The target is the ChsH2 C-terminal OB-fold domain-containing protein from bacteria.

Target sequence: MNKSLIPLLPIWKCGCGYGTVVERPYCPKCHDLLQPFSTSPLGVVLSWTIIHVTPSGETEPYGLAMVGLDIGINAMAKFEHGKIPEIGNKVAIEIHEDGLRWIKYLPDTPLSDK

Starting binder sequence: PSEEEIERVKKYLRELLEENGVEVSEKKFEKIARYIFEALNGKDPEGSYYLEEFGIKSPKDAAKLFLLFVIHHQIPYLN

Predicted complex (target, then binder):
């Protein structure tokens, strides 16, 4: 897998060992300031669920997957309702223009490729 | 409205646990339900950030999100 084609993923860490992909100022465990780092976006799909947005949200349902990043922290990312990842799939997390983390299916998956 | 909301959270959480074949003690069930309720009401900073990030406002969808966190032991206070 060519990691140079997928941007590094920003994470936030505390000296106490806590780490997260969610930008926030303070560690929920020790209340110290979280420090930003960049890390590999690669990981493995651990599980997923489907979120059913109500008519007021007017969008189709979307998926949320828990991804176990190679660096050892877990991250939630969105996926399209019709493209459910298989548990155990190797994926990347990519930040899209909406500012949210999304699943990026890697080239050797069974999904459509170029 | 808080009492009705936590009962709604419990209802959805029970349905989701059954659908996913996940068994938890009554004590752990109450803890998870309270966590979801507090996240929905802005009383748990970490849980609330996840809900806001993904635009989740309903108790049912919040329960879906946090059940994944529970299954993968992402909430130490609930392990």
């Amino acid at each position: 897998m060519n990691k140079s084609l997928i941007p590094l993923l920003p994470i936030w860490k505390c000296g106490c060992g806590y780490g997260t992909v969610v930008e926030r100022p303070y560690c929920p465990k020790c209340h110290d300031l979280l420090q930003p780092f960049s890390t590999s976006p690669l990981g493995v799909v651990l599980s997923w669920t489907i979120i059913h947005v109500t008519p007021s949200g007017e969008t189709e349902p979307y998926g949320l997957a828990m991804v176990g990043l190679d660096i050892g922290i877990n991250a939630m990312a969105k996926f399209e309702h019709g493209k459910i990842p298989e548990i155990g799939n190797k994926v990347a997390i990519e930040i899209h223009e909406d500012g949210l983390r999304w699943i990026k299916y890697l080239p050797d998956t069974p999904l459509s490729d170029k | 409205p808080s009492e009705e909301e936590i009962e709604r959270v419990k209802k959805y959480l029970r349905e989701l646990l059954e659908e996913n074949g996940v068994e938890v003690s009554e004590k752990k069930f109450e803890k998870i339900a309270r966590y979801i309720f507090e996240a929905l009401n802005g009383k748990d900073p970490e849980g609330s950030y996840y809900l806001e990030e993904f635009g989740i406002k309903s108790p049912k969808d919040a329960a879906k999100l946090f059940l994944l966190f529970v299954i993968h032991h992402q909430i130490p206070y609930l392990n």

Every structure and binding effect described here comes from computation rather than measurement.

## Step 1

Q: What happens when the starting binder takes lysine in place of Glu23 and glutamine in place of Glu53?

A: Predicted affinity is essentially unchanged, so the starting design remains the running best. Binder position 23, in a loop, makes no steady target contact either way. On helix 3, Gln53 lacks the charge for Glu53's salt bridge to target Arg101 and only grazes target Leu100 and Arg101. Binder Tyr49 also leaves target Arg24. The salt bridge appears dispensable.

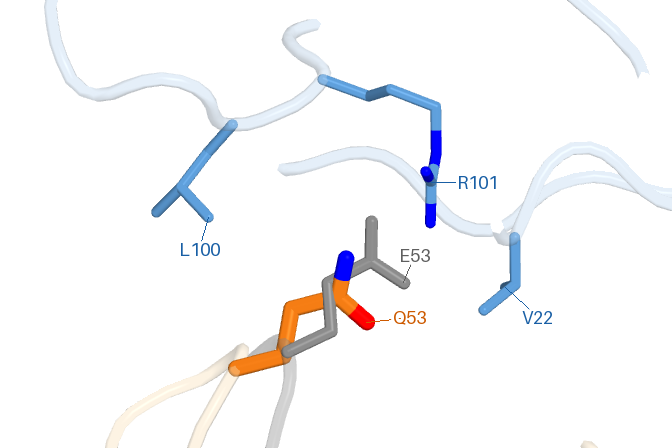
Glutamine in place of binder Glu53 near target Leu100 and Arg101, with the old side chain gray, the new one orange and target residues blue. Dashes in these pictures mark polar contacts in a single prediction; the discussion ignores those that don't recur across predictions.

## Step 2

Q: How does the binder fare with asparagine in place of His73 and glutamate in place of Gln74?

A: The predicted effect is positive, and both mutations enter the running best. They lie in the loop after helix 4. Binder Glu74 rests against target Asn74 as the glutamine does, and adds a hydrogen bond to it. A carboxylate is a good hydrogen bond acceptor, which may explain the gain, although position 73 could contribute despite having no steady target contact.

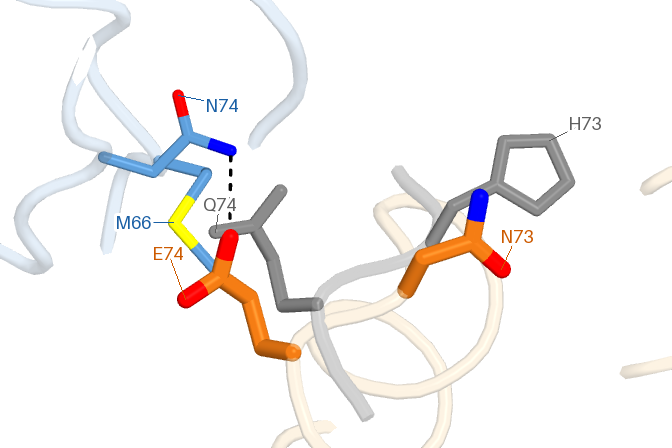
Glutamate in place of binder Gln74 and asparagine in place of His73, with target Met66 and Asn74.

## Step 3

Q: What comes of threonine in place of binder Glu53 and alanine in place of Tyr77?

A: Predicted affinity increases, and the pair is carried forward. The short, neutral Thr53 gives up the salt bridge to target Arg101 and just brushes target Leu100. Loop position 77 has no lasting target contact before or after, and binder His72 loses its packing against target Ser47. These contacts do not explain the gain, but the salt bridge again seems unnecessary.

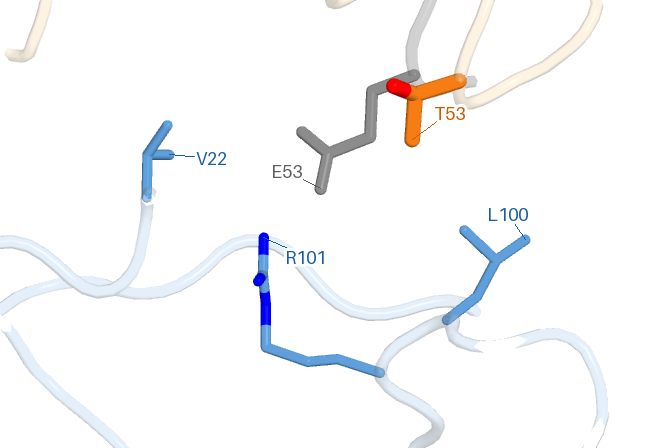
Threonine in place of binder Glu53, with target Val22, Leu100 and Arg101.

## Step 4

Q: What if the binder has valine in place of Leu65, leucine in place of Phe69 and valine in place of Glu74?

A: Together they have a positive predicted effect and give a new running best. On helix 4, Val65 settles against target Met76, which Leu65 only skims, while Leu69 keeps target Met76 and releases Met66. Binder Val74 stays on target Met66 but drops the glutamate's contacts with target Asn74.

Elsewhere, binder His72 gains a backbone hydrogen bond to target Asn74, and binder Pro76 gains packing against target Tyr18 and Lys29. Compact nonpolar side chains may fit the methionines more snugly, though no single mutation can be credited.

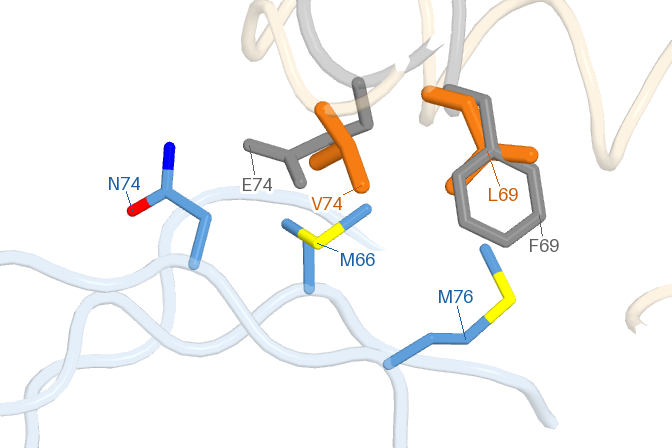
Valine in place of binder Glu74 and leucine in place of Phe69, with target Met66, Asn74 and Met76.

## Step 5

Q: What is the effect of methionine in place of binder Ile56 and alanine in place of Val65?

A: Predicted affinity decreases sharply, and neither is kept. In the loop before helix 4, Met56 retains the contact with target Ile51 and also reaches target Leu64. Ala65, however, hardly reaches target Met76, and binder Pro76 leaves target Lys29. New contacts, including a hydrogen bond from binder Tyr49 to target Arg101, do not compensate. Alanine may leave a hydrophobic gap, or the flexible methionine may steady the loop less well.

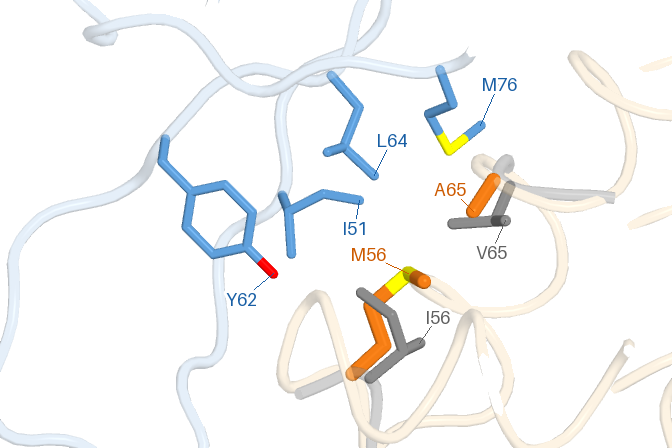
Methionine in place of binder Ile56 and alanine in place of Val65, with target Ile51, Leu64 and Met76.

## Step 6

Q: How does the binder respond to valine in place of Thr53 and histidine in place of Val74?

A: The predicted effect is strongly negative, so the running best stands. Beforehand, binder Thr53 lightly touches target Leu100 and Val74 lies against target Met66. The variant cannot be placed reliably on the target, leaving its contacts unknown. A larger, more polar ring may fit poorly beside the methionine, but losing the threonine hydroxyl could also matter.

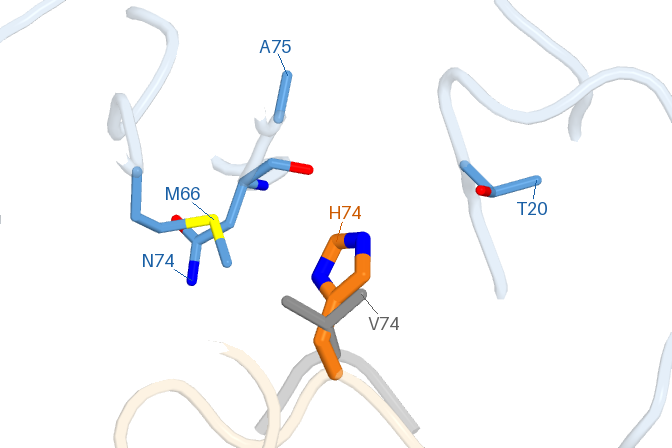
Histidine in place of binder Val74, with target Thr20, Met66, Asn74 and Ala75.

## Step 7

Q: What about phenylalanine in place of binder Tyr49 and glutamine in place of His72?

A: A large decrease in predicted affinity rules the pair out. In the running best, Tyr49 leans on target Val22, while His72 on helix 4 fits against target Leu46, Ser47 and Met66 and hydrogen bonds to target Ser47 and Asn74. No dependable complex emerges for the variant. Glutamine can hydrogen bond but lacks histidine's flat ring, a plausible cost that cannot be separated from removing the tyrosine hydroxyl.

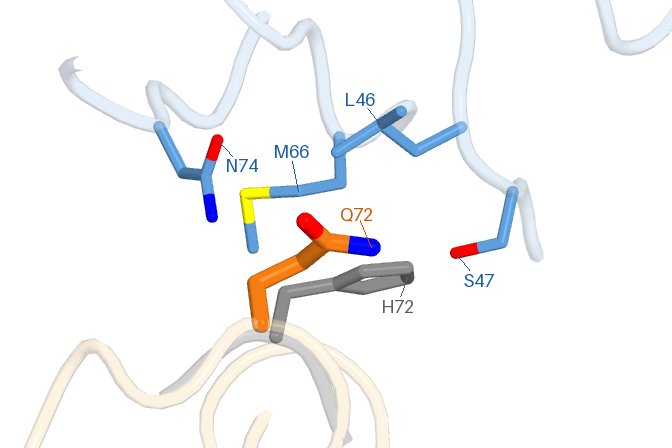
Glutamine in place of binder His72, laid onto the earlier design's pose, with target Leu46, Ser47, Met66 and Asn74.

## Step 8

Q: What follows from leucine in place of binder Glu46, aspartate in place of Ile56 and isoleucine in place of Pro76?

A: Predicted affinity decreases greatly, and the running best is unchanged. The variant's binding position is uncertain, so only the old contacts offer clues. Leucine cannot reproduce Glu46's salt bridge to target Arg24, and aspartate brings a charge to where Ile56 meets the nonpolar target Ile51. Isoleucine removes the rigid proline ring that sits against target Tyr18, Pro28 and Lys29. Any of these could be responsible.

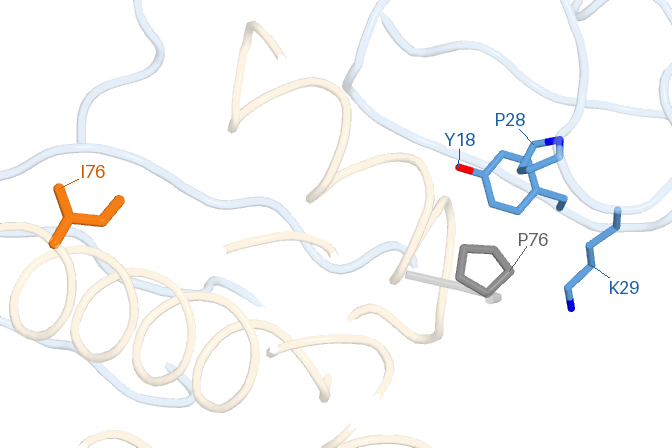
Isoleucine in place of binder Pro76, overlaid on the earlier design's pose, with target Tyr18, Pro28 and Lys29.

## Step 9

Q: How do serine in place of Asp61, alanine in place of Leu68 and valine in place of Pro76 affect the binder?

A: Their predicted effect is strongly negative, and all are dropped. In the running best, Asp61 contacts target Ile51, Leu68 spans target Trp48, Thr49 and Met76, and Pro76 meets target Tyr18, Pro28 and Lys29. Alanine probably cannot fill the leucine's space, but the variant has no trustworthy bound structure to confirm this.

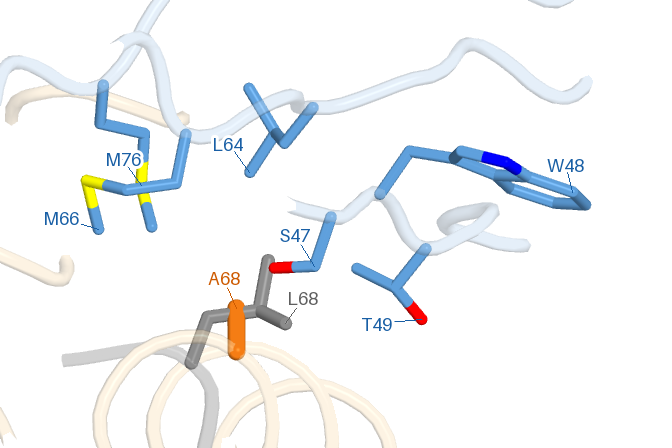
Alanine in place of binder Leu68, laid onto the earlier design's pose, with target Trp48, Thr49 and Met76.

## Step 10

Q: What happens with isoleucine in place of binder Leu68 and lysine in place of Pro76?

A: Predicted affinity decreases, so the running best holds. Ile68 keeps the leucine's contacts with target Trp48, Thr49 and Met76 and adds target Met66. Lys76 loses the proline's packing against target Tyr18 and Pro28 and only grazes target Lys29, while binder Tyr50 leaves target Val22. A flexible, positive side chain near another lysine seems the likelier cause, although isoleucine also suits a helix less well than leucine.

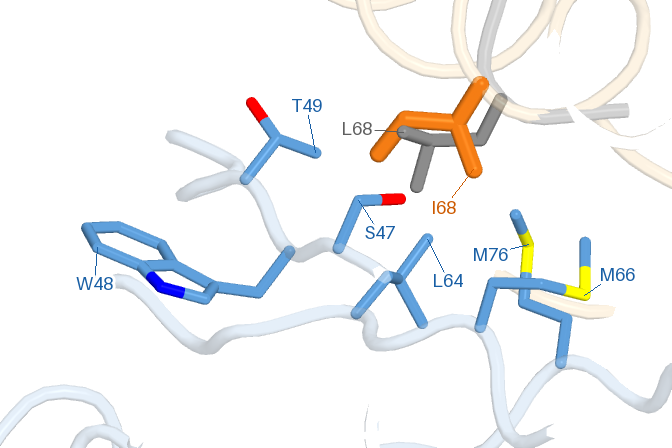
Isoleucine in place of binder Leu68, with target Trp48, Thr49, Met66 and Met76.

## Step 11

Q: What if the binder carries methionine in place of Tyr49 and tyrosine in place of Lys64?

A: The pair has a large negative predicted effect and is set aside. Met49 preserves the contact with target Val22. On helix 4, Lys64 lies along target Thr49 and hydrogen bonds to the backbone of target Ile50, whereas Tyr64 merely skims target Thr49 and Ile51. Lysine's flexible chain may deliver a hydrogen bond donor where a stiff ring cannot.

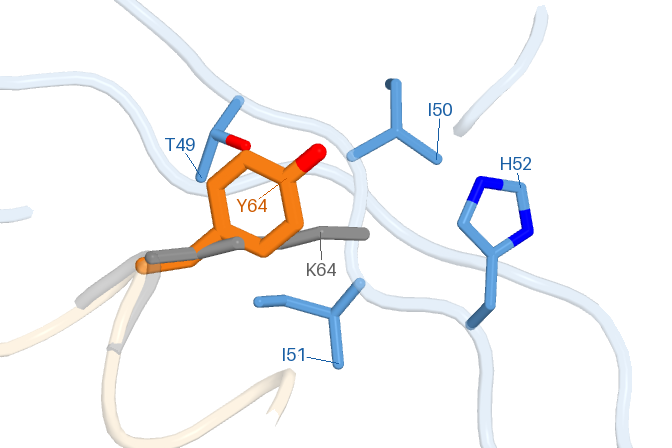
Tyrosine in place of binder Lys64, with target Thr49, Ile50 and Ile51.

## Step 12

Q: What results from alanine in place of binder Phe37 and phenylalanine in place of Leu67?

A: Predicted affinity increases, and both mutations join the running best. Neither position 37 on helix 2 nor position 67 on helix 4 steadily touches the target, before or after, and binder Pro76 loses its packing against target Lys29. The contacts therefore do not account for the gain. A change in the binder's internal packing is one possibility.

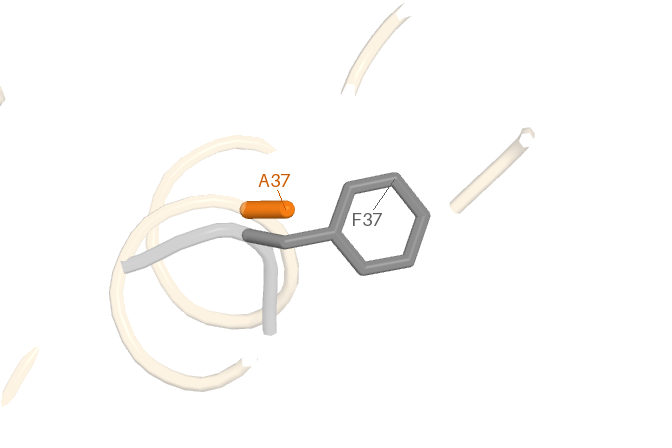
Alanine in place of binder Phe37, with no target residue close enough to be drawn.

## Step 13

Q: How does the binder do with phenylalanine in place of Leu68 and valine in place of Leu69?

A: Predicted affinity decreases steeply, and both leucines stay. Phe68 keeps target Trp48 and Thr49 and reaches target Ser47, Ala65 and Met66, but loses target Met76, which the shorter Val69 now scarcely touches. Binder Lys64 and His72 also lose packing against target Thr49 and Ser47, respectively. The ring may displace its neighbours while the pair leaves target Met76 poorly covered.

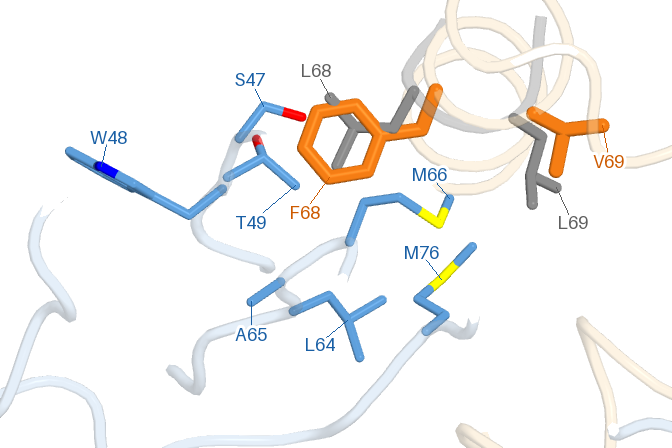
Phenylalanine in place of binder Leu68 and valine in place of Leu69, with target Trp48, Thr49, Met66 and Met76.

## Step 14

Q: What is the outcome of tryptophan in place of binder Glu46, tyrosine in place of Ile56 and methionine in place of Leu68?

A: The predicted effect is strongly negative, and none is retained. Trp46 trades the salt bridge to target Arg24 for packing across target Tyr18, Val22, Arg24 and Pro28. Tyr56 only brushes target Ile51, the isoleucine's partner. Met68 adds target Ala65 and Met66 to the leucine's contacts, while binder His72 loses packing against target Ser47. Broader contact apparently does not replace charge pairing and close fit.

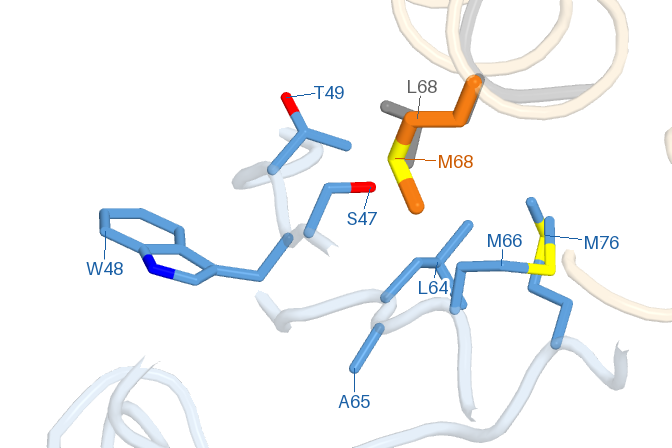
Methionine in place of binder Leu68, with target Trp48, Ala65, Met66 and Met76.

## Step 15

Q: What do serine in place of binder Gly55 and tyrosine in place of Ile56 do?

A: Predicted affinity decreases by a wide margin, leaving the running best as it is. Ser55, like the glycine, grazes target Tyr62. Tyr56 keeps target Ile51 and adds target Val53 and Thr54, so lost contacts do not explain the result. This binder loop may need glycine's backbone freedom, isoleucine's compact shape or both.

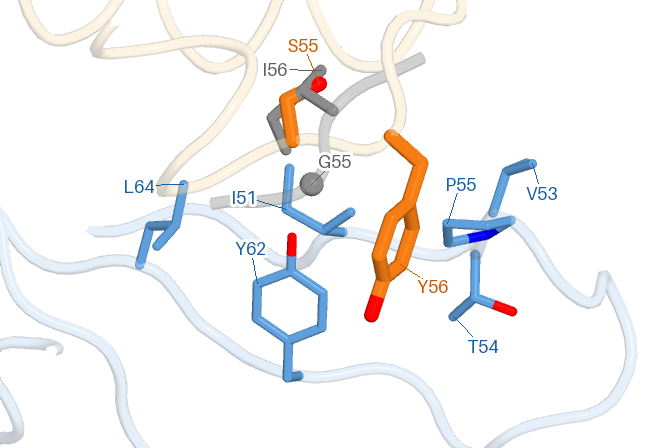
Tyrosine in place of binder Ile56 and serine in place of Gly55, with target Ile51, Val53, Thr54 and Tyr62.

## Step 16

Q: What changes with glutamate in place of binder Tyr49 and threonine in place of Ile56?

A: A large negative predicted effect follows, and the pair is discarded. Glu49 stays against target Val22 and forms a salt bridge to target Arg24, and binder Glu46, Phe54 and Pro76 gain packing. The smaller, polar Thr56, though, loses target Ile51 and only skims target Tyr62. That hydrophobic loss may outweigh the additions, although removing the tyrosine ring could also be costly.

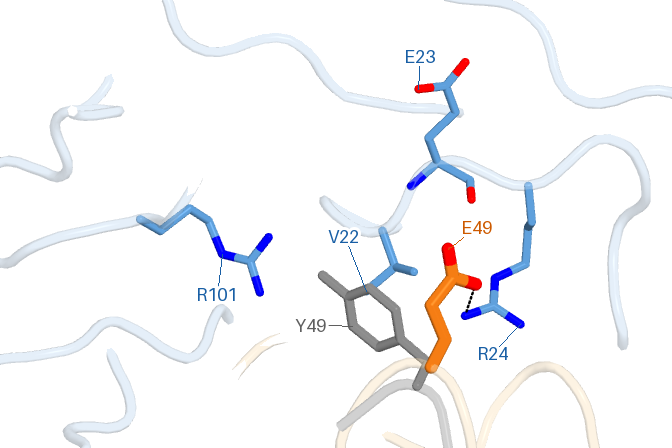
Glutamate in place of binder Tyr49, with target Val22, Glu23, Arg24 and Arg101.

## Step 17

Q: How does the binder fare with glutamine in place of Lys64 and alanine in place of both Leu68 and Val74?

A: Predicted affinity decreases sharply, and the running best stands. Gln64 keeps the hydrogen bond to target Ile50 and adds one to target Thr49. Ala68 loses target Trp48 and Met76 but gains a backbone hydrogen bond to target Ser47. Ala74 gains another to target Asn74 and touches target Leu46 as well as Met66.

The binder as a whole shifts, separating its Glu46, Tyr50 and Ile56 from target Arg24, Val22 and Ile51, respectively. The new hydrogen bonds seem a poor exchange for the original fit.

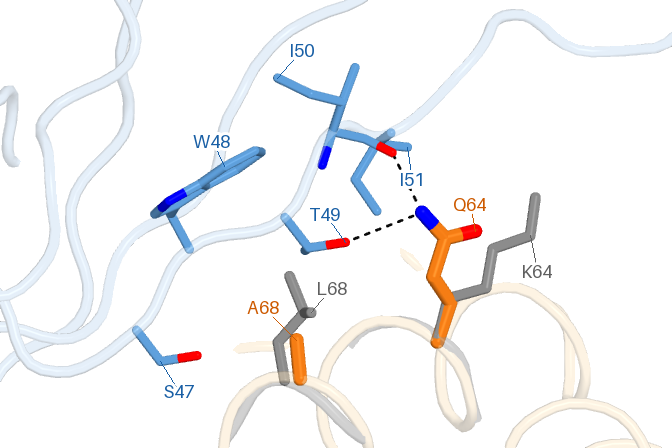
Alanine in place of binder Leu68 and glutamine in place of Lys64, with the old binder laid onto the new pose beside target Ser47, Trp48, Thr49 and Ile50.

## Step 18

Q: What about tyrosine in place of binder Phe54, proline in place of Asp61 and phenylalanine in place of Leu69?

A: The predicted effect is negative, so none is adopted. Tyr54 preserves the backbone hydrogen bond to target Tyr62 and the packing against target Leu64 and Met76. Pro61 still meets target Ile51, Phe69 adds target Met66, and binder Pro76 regains target Lys29. The contacts give no clear reason for the decline. Proline might strain helix 4, or the added bulk might fit less comfortably.

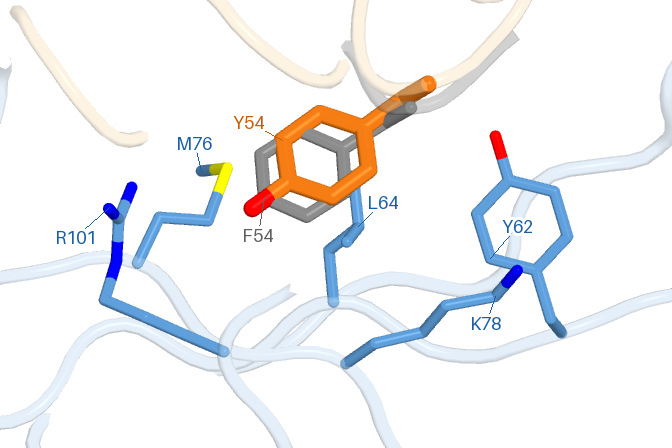
Tyrosine in place of binder Phe54, with target Tyr62, Leu64 and Met76.

## Step 19

Q: What happens with asparagine in place of binder Tyr50 and valine in place of Gly55?

A: Predicted affinity decreases greatly, and neither mutation is carried forward. In the running best, Tyr50 on helix 3 covers target Val22 and Gly55 lightly touches target Tyr62. The variant has no reliable bound arrangement to inspect. Asparagine offers much less nonpolar surface than tyrosine, and the branched valine may not fit the loop.

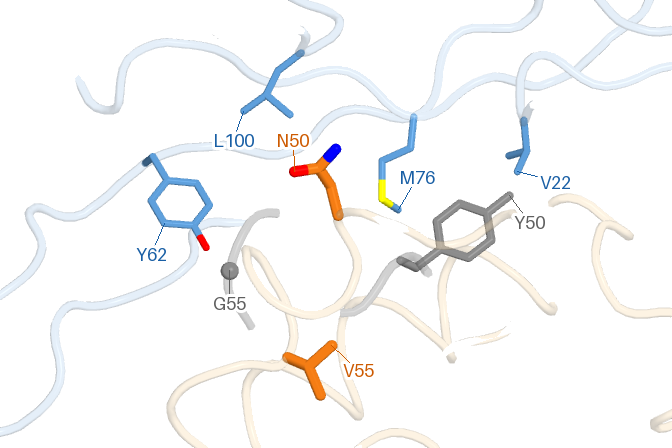
Asparagine in place of binder Tyr50 and valine in place of Gly55, overlaid on the earlier design's pose, with target Val22 and Tyr62.

## The resulting design

The overall best is the design from step 12, with a large increase in predicted affinity over the start. Its new residues are Ala37, Thr53, Val65, Phe67, Leu69, Asn73, Val74 and Ala77.

Final binder sequence: PSEEEIERVKKYLRELLEENGVEVSEKKFEKIARYIAEALNGKDPEGSYYLETFGIKSPKDAAKVFFLLVIHNVIPALN

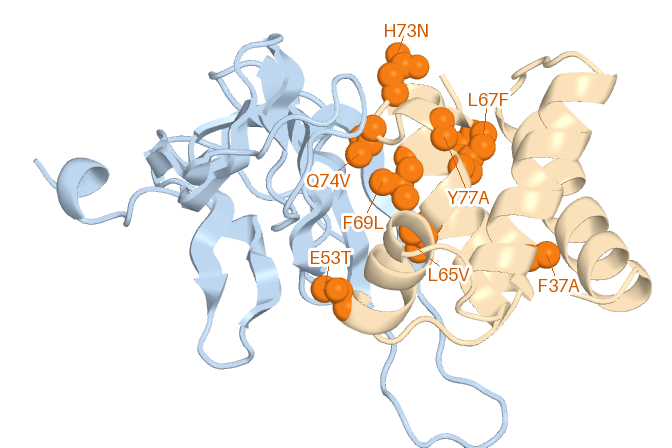
The whole final complex, with the target pale blue, the binder pale orange and the side chains that differ from the start as orange spheres.

## What the target wants from a binder

Because the mutations come in groups, preferences at single positions are inferences. The predictions favor medium-sized aliphatic side chains over the target's strands: binder Val65, Leu68 and Leu69 around target Met76, with Leu68 also covering target Trp48 and Thr49, binder Val74 on target Met66, and binder Ile56 alongside Asp61 on target Ile51.

Around this patch, they favor residues that both pack and hydrogen bond: binder Phe54, Lys64 and His72, which bond to target Tyr62, Ile50 and Ser47, respectively. Against the target's loops, they favor an acidic binder Glu46 for target Arg24, aromatic Tyr49 and Tyr50 for target Val22, and a rigid Pro76 for target Pro28. A salt bridge to target Arg101 appears optional.

The predictions argue against shrinking binder Val65 or Leu68 to alanine, placing aromatic rings at binder positions 56, 64, 68 or 69, making position 56 polar, or replacing Gly55 or Pro76. They favor preserving the close hydrophobic fit over adding contacts at its expense.